Q: What is the target, and where does the binder sit?

A: It is a bacterial helix-turn-helix transcriptional regulator. The site is mostly helical, with hydrophobic side chains bordered by charged ones.

Q: Here is the target sequence: MIIDGKEYEYEIGGETYYCALDVTMSFIGGKWKTIVLWYLRKGNKRFGELKKLIPPITEKMLSLQLKELERDNIVKRTIYPEVPPRVEYELTEEGKTLLPLLEEIAAWGRRKGSLEGVVREVKR

And here is the starting minibinder: GDAADAAEDAAFRRSASRFLERLFRRWLRRVRRARRAAGKDSAADQRSLARAVNIAKQLLLNFFLGMFEEHRRRRRRRRRRS

Co-folded model of the target and the binder:
Amino acid sequence: MIIDGKEYEYEIGGETYYCALDVTMSFIGGKWKTIVLWYLRKGNKRFGELKKLIPPITEKMLSLQLKELERDNIVKRTIYPEVPPRVEYELTEEGKTLLPLLEEIAAWGRRKGSLEGVVREVKR
Amino acid sequence: GDAADAAEDAAFRRSASRFLERLFRRWLRRVRRARRAAGKDSAADQRSLARAVNIAKQLLLNFFLGMFEEHRRRRRRRRRRS
């Protein structure tokens, strides 16, 4: 399925293709990126702080997400030369441009959760 | 049955897609406007924008998948209750 590219699956097979092709890779990875970026909106965080804020994420997955975000210049990793070294993550200026988008996503989730009486993903 | 479910899913896809397209376009216009005001038009600035756009598309795709899965879950719950 492609959003801005306007190419949709228009058959029942599209749903099967849709679920099989996208769920494992994009959904899980994209979900964690969204959550990591959300918690970085408030300032710098260490790896352990992010892990505590997102209990379901494994350390391996959090490390992968941060590496991908750093590769894309959305998150900056800074190593402070203390003993032992302190490593912190923060949004770059480019990463901060994503915050209005994340706010719209969060607002949609809060509205749907309120209407359905279902607790959505907790944002602490 | 299956044909009704497919029609309901297709209607949801159209509605969700329109919402997400509007969100993406509004976001992109805002980002481009800010970059123009800051004089960011170099080749490096264009590559940086492209990376941010790629991440935004990933976030929106994942959001759509979550919306669609929740839609299907609610449909299944209605079926069980009836």

How do they meet?

A: Two binder helices cover the site. The binder's Trp27, Ile55 and Leu59 gather around target Leu98, while its Gln58 hydrogen-bonds to target Lys33. All structures and outcomes here are computed predictions, unconfirmed by measurement.

Q: What happens with Glu21Val, Arg30Leu and Phe63Tyr in the binder?

A: The variant ranks far lower than the start, with no reliable pose. Binder Phe63 lies against target Ile105 and Trp108, where an added hydroxyl may fit poorly, but the mutations cannot be judged separately.

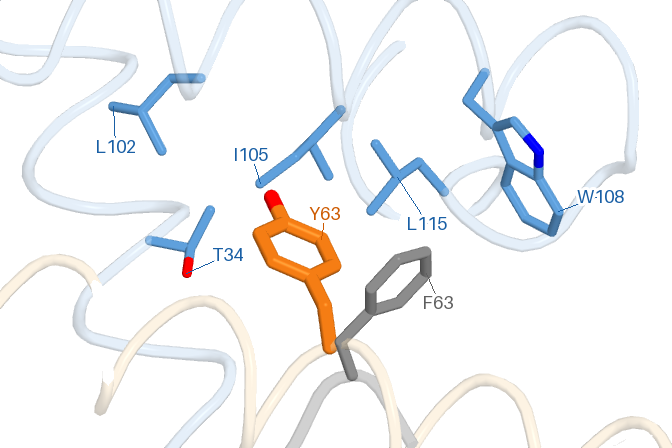
Phe63Tyr is shown near target Ile105 and Trp108, with the old side chain gray, the new one orange and target residues blue. Each close-up shows one of several predicted models, with close polar atoms joined by dashes; the text goes by what most predictions agree on, which may be fewer bonds.

Q: And Ala52Asn, Ile55His and Met67Trp?

A: Predicted binding is much weaker, and the binder's placement is uncertain. Positions 52 and 55 face target Ile74 and Leu98, a greasy patch that probably suits polar replacements badly.

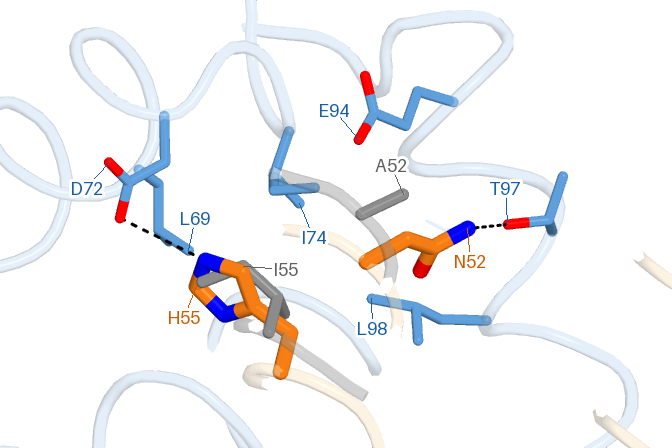
Ile55His and Ala52Asn appear beside target Asp72, Ile74 and Leu98.

Q: What about Lys57Leu, Leu65Arg and Arg74Gln?

A: This variant ranks higher and becomes the running best. In a shifted pose, Leu57 meets target Tyr10, where lysine had no lasting contact; leucine plausibly suits the aromatic ring. Arg65 still rests on target Phe27, and Gln74 stays free. The binder also gains contacts with target Ile12, Tyr17 and Leu69.

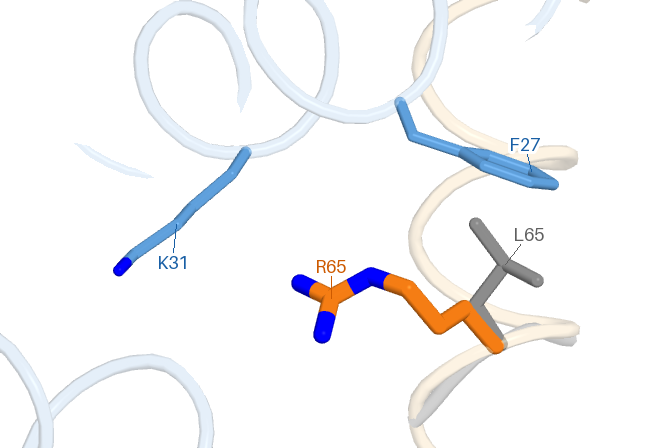
Leu65Arg is shown near target Phe27 and Lys31, with the old binder overlaid on the new pose.

Q: Building on that, what of Leu28Phe, Asn54Val, Ala56Val and Leu59Tyr?

A: They rank far lower, without a dependable pose. Binder Leu59 nestles among target Lys33, Thr34 and Leu37, where tyrosine may be too bulky.

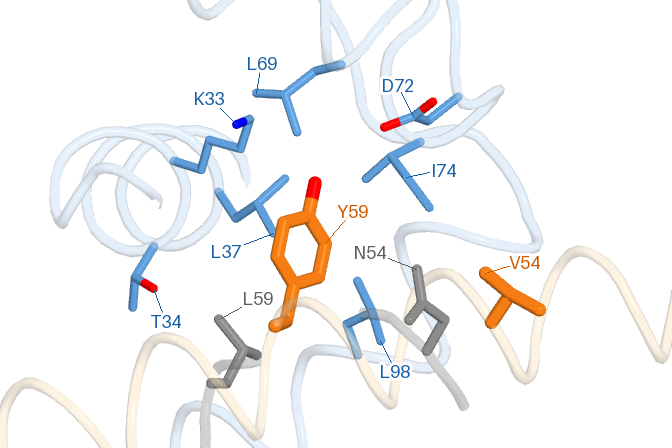
Leu59Tyr and Asn54Val appear with target Lys33, Thr34, Leu37 and Asp72.

Q: How do Arg13Val, Leu20Tyr and Ile55Leu fare?

A: Predicted binding is far weaker, and no clear pose emerges. Of the replaced residues, only Ile55 holds steady contacts, including target Leu69 and Leu98. Its branching may matter, though the contacts don't settle the cause.

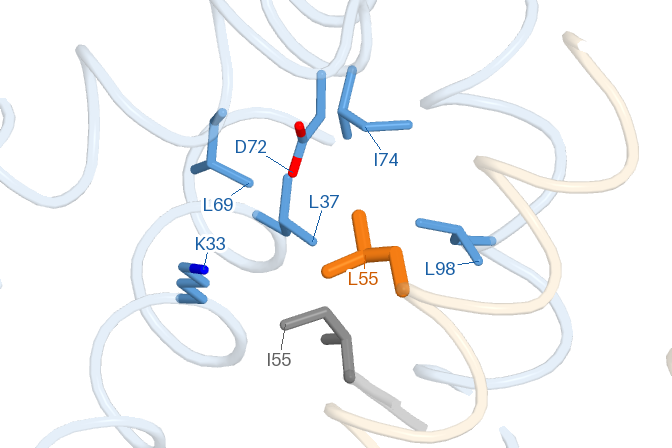
Ile55Leu is shown among target Lys33, Leu69, Asp72 and Leu98.

Q: And Glu21Val, Arg32Trp and Gln58Glu?

A: The variant ranks much lower. Glu58 trades a hydrogen bond for a salt bridge with target Lys33, but the pose shifts and binder positions 28 and 32 both leave target Ile12. That lost packing may outweigh the charge pair.

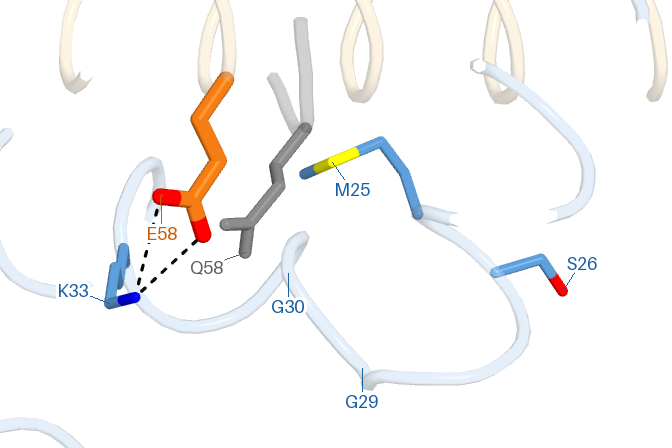
Gln58Glu appears near target Gly30 and Lys33.

Q: What do Arg32Glu, Arg51Lys and Ile55Asn do?

A: They make predicted binding far weaker, leaving the pose unresolved. All three alter contacting residues, and asparagine seems a poor substitute for isoleucine against target Leu69 and Leu98.

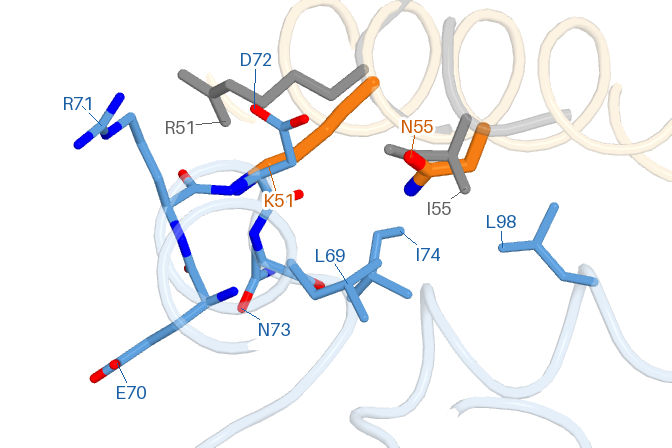
Ile55Asn and Arg51Lys are overlaid on the earlier pose, near target Leu69, Asp72 and Leu98.

Q: What about Glu21Gln, Ile55Gly and Leu61Gly?

A: This ranks far lower and cannot be placed reliably. The glycines remove side chains that cover target Leu98 and Phe27, and may also loosen the binder's helix.

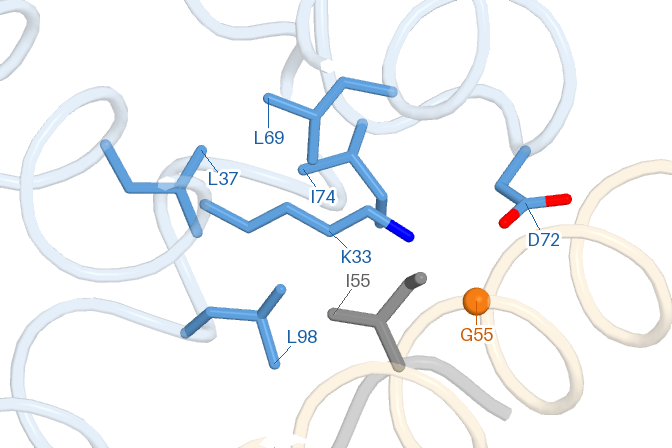
Ile55Gly is shown facing target Leu69, Asp72 and Leu98.

Q: And Leu60Arg, Phe64Ala and Glu70Asp?

A: Predicted binding is much weaker, with no trustworthy pose. Binder Leu60 sits against target Leu101, where burying a charge is probably costly. The other two positions have little contact to lose.

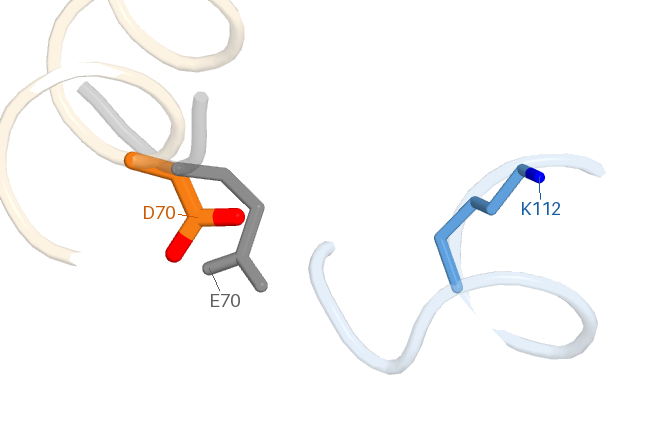
Glu70Asp is overlaid on the earlier pose beside target Lys112.

Q: How about Ala52Val, Phe63Ala, Glu70Phe and Gln74Arg?

A: Predicted binding is stronger, making this the running best. Val52 and Phe70 settle against target Leu98 and Lys112 respectively, which their predecessors only graze. Ala63 keeps target Ile105 but gives up target Trp108, which binder Phe12 now reaches. The restored Arg74 has no steady partner. Added hydrophobic packing may explain the gain, though no mutation is isolated.

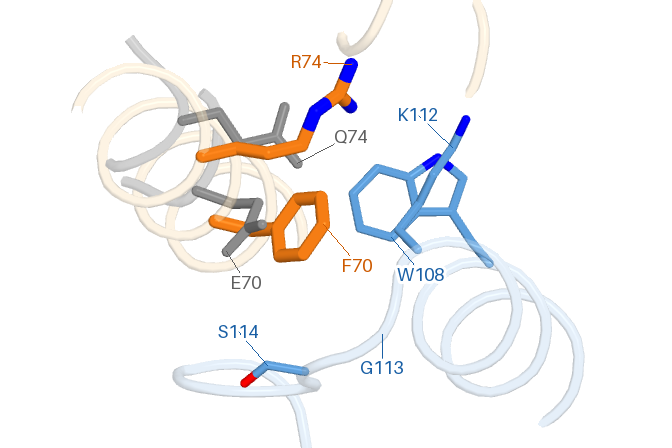
Glu70Phe and Gln74Arg appear with target Trp108 and Lys112.

Q: From there, what of Arg51Met, Gln58Val, Leu60Lys and Phe70Tyr?

A: The variant ranks far lower. Tyr70 hydrogen-bonds to the backbone of target Lys112, but Val58 cannot hydrogen-bond to target Lys33, and Lys60 leaves target Leu101. The shifted pose also pulls binder Leu59 off target Leu37, suggesting that central losses outweigh a peripheral gain.

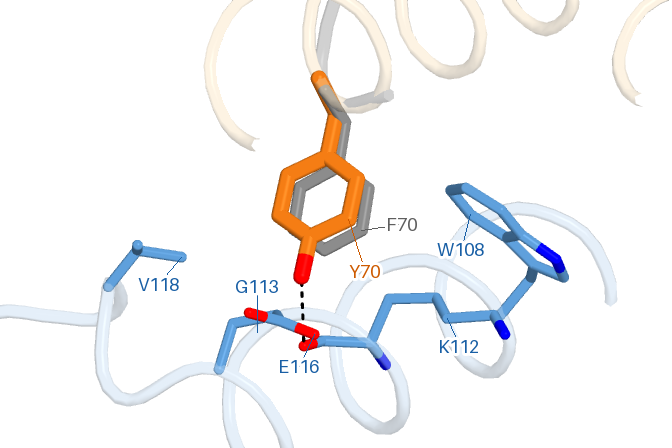
Phe70Tyr is shown near target Lys112 and Glu116, with the old binder overlaid on the new pose.

Q: And Glu21Leu, Arg51Val, Val52Trp and Leu59Thr?

A: Much weaker binding is predicted, with no settled pose. Tryptophan may crowd target Leu98, while threonine is probably too short and polar to replace leucine against target Leu37 and Leu102.

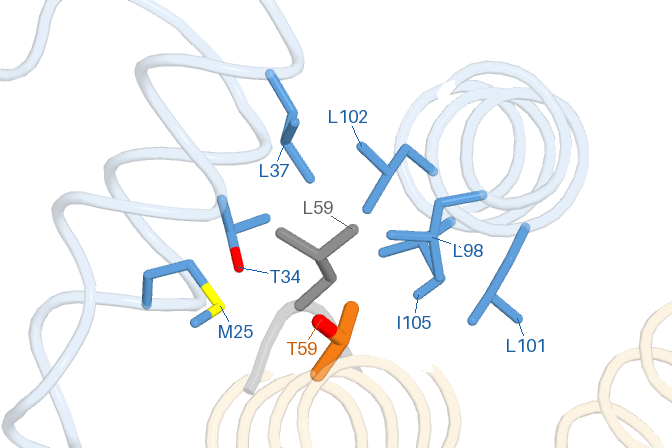
Leu59Thr appears among target Thr34, Leu37 and Leu102.

Q: What comes of Arg18Thr, Ile55Met and Gln58His?

A: The ranking is about level, so the running best stays. Met55 keeps target Leu98 and adds target Leu69 and Ile74, while His58 hydrogen-bonds to the backbone of target Gly30. Lost contacts with target Tyr10, Tyr17 and Glu94 in the shifted pose may offset this.

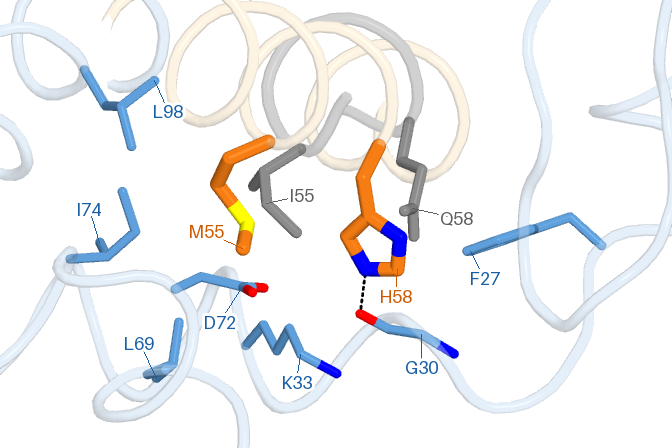
Ile55Met and Gln58His are shown with target Gly30, Lys33, Leu69 and Leu98.

Q: What about Ser17Asn, Phe24Arg and Ala50Ser?

A: This variant ranks lower. The three positions lose, respectively, a hydrogen bond to target Asp4 and packing against target Tyr10 and Tyr17. Those rings probably prefer nonpolar neighbors.

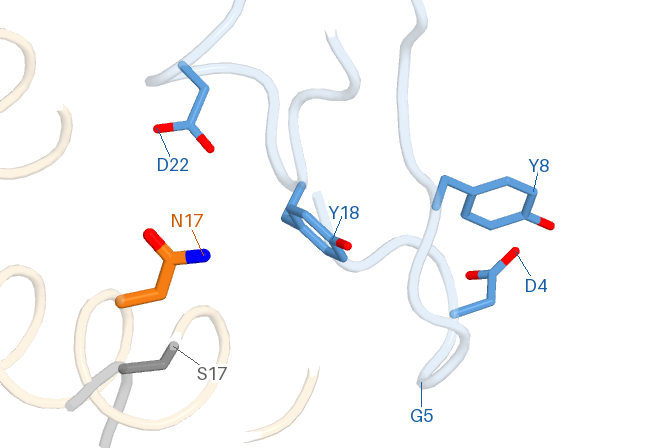
Ser17Asn appears near target Asp4 and Tyr8.

Q: And Ser17Lys, Arg25Val and Phe70Gln?

A: Predicted binding is essentially unchanged, and the mutations are not kept. Lys17 loses the bond to target Asp4, and Gln70 leaves target Lys112, so neither contact seems essential. That points toward positions 24 and 50 in the previous variant's decline.

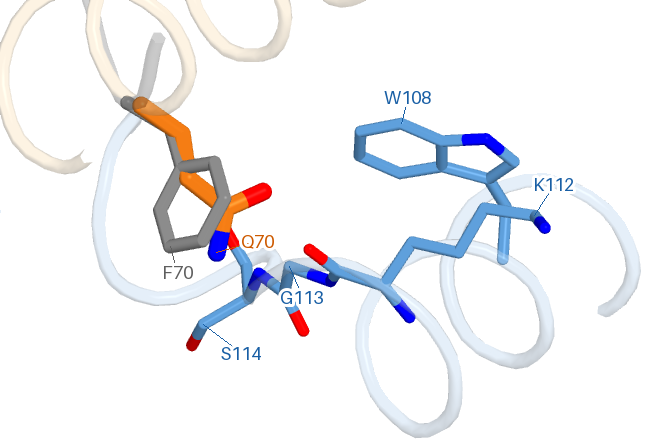
Phe70Gln is shown beside target Trp108, Lys112 and Gly113.

Q: How do Ile55Trp, Ala56Val, Leu59Ile and Leu60Gly compare?

A: They rank far lower. Trp55 reaches widely and hydrogen-bonds to target Thr34, but Ile59 retains only target Leu102, and Gly60 loses target Leu101. The large ring may displace the helix from its seat.

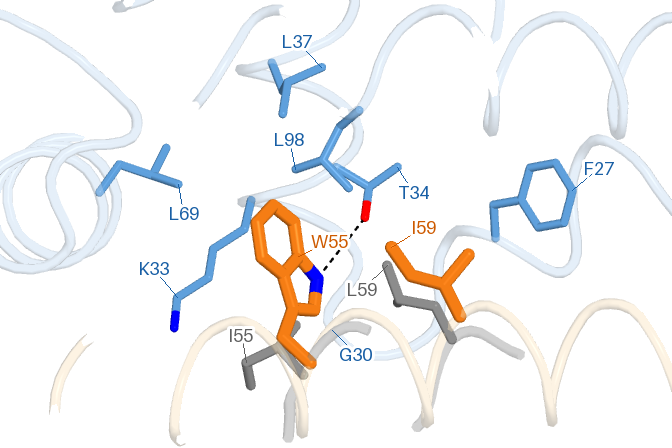
Ile55Trp and Leu59Ile appear near target Thr34 and Leu37, with the old binder overlaid on the new pose.

Q: What of Glu21Asp, Arg51Glu, Ile55Gln and Phe70Tyr?

A: Predicted binding is far weaker. Gln55 gains a hydrogen bond to target Asp72 but brings a polar group against target Ile74 and Leu98. Glu51 only brushes that aspartate, perhaps through charge repulsion, and Tyr70 loses target Lys112.

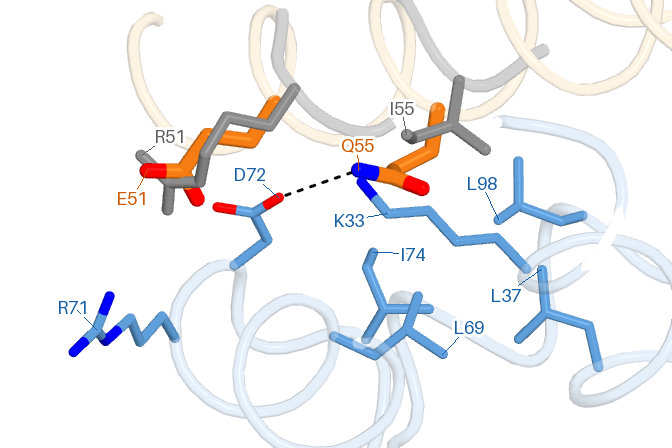
Ile55Gln and Arg51Glu are shown with target Asp72, Ile74 and Leu98.

Q: And Leu23Ile, Leu59His and Phe70Ile?

A: The variant ranks much lower and lacks a credible pose. Histidine probably matches target Leu37 and Leu102 poorly, although altering binder Leu23, which covers target Leu101, could also contribute.

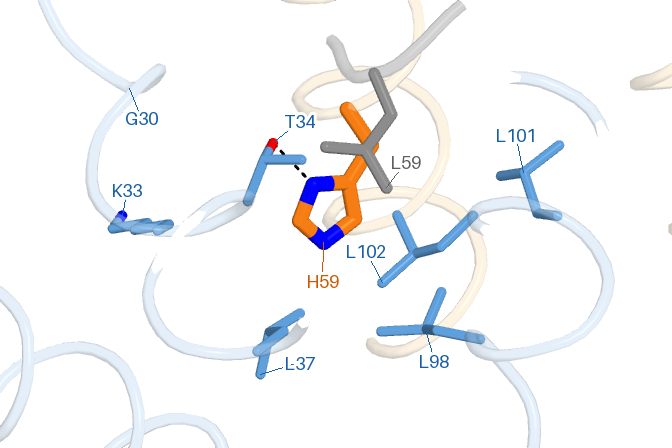
Leu59His appears among target Thr34, Leu37 and Leu102.

Q: What about Gln58Phe, Leu61Glu and Arg65Lys?

A: Weaker binding is predicted. Phe58 still touches target Lys33 but cannot hydrogen-bond to it. Glu61 and Lys65 both leave target Phe27, the lysine moving to target Ile28. Uncovering that ring plausibly adds to the cost.

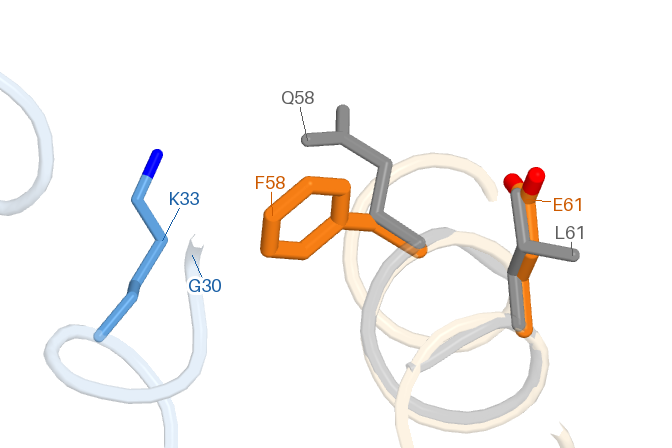
Gln58Phe and Leu61Glu are shown near target Gly30 and Lys33, with the old binder overlaid on the new pose.

Q: Which design is best overall?

A: The one carrying Ala52Val, Lys57Leu, Phe63Ala, Leu65Arg and Glu70Phe, which ranks far higher than the start. Its sequence is: GDAADAAEDAAFRRSASRFLERLFRRWLRRVRRARRAAGKDSAADQRSLARVVNIALQLLLNAFRGMFEFHRRRRRRRRRRS

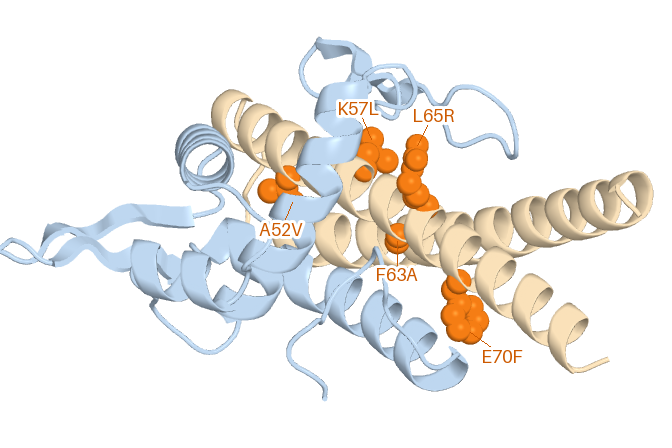
The final complex shows the target in pale blue and the binder in pale orange, with side chains changed from the start as orange spheres.

Q: What does this target want from a binder?

A: The predictions favor a hydrophobic center of moderate side chains: the binder's Val52, Ile55, Leu59 and Leu60, alongside its Leu23 and Trp27, against target Leu37, Leu98, Leu101 and Leu102. Methionine also appears tolerable at 55. Position 58 seems best served by a neutral hydrogen-bonding side chain near target Lys33.

Around that center, they favor nonpolar cover for the target's aromatic rings: binder Phe24 and Leu57 on target Tyr10, binder Ala50 on target Tyr17, and binder Leu61 on target Phe27. Binder positions 17 and 70 look more forgiving, and 63 can be small.

They disfavor polar residues, glycine or bulky rings at 55, 59 and 60, even when a new hydrogen bond forms. Because the mutations come in groups, each of these preferences remains an inference.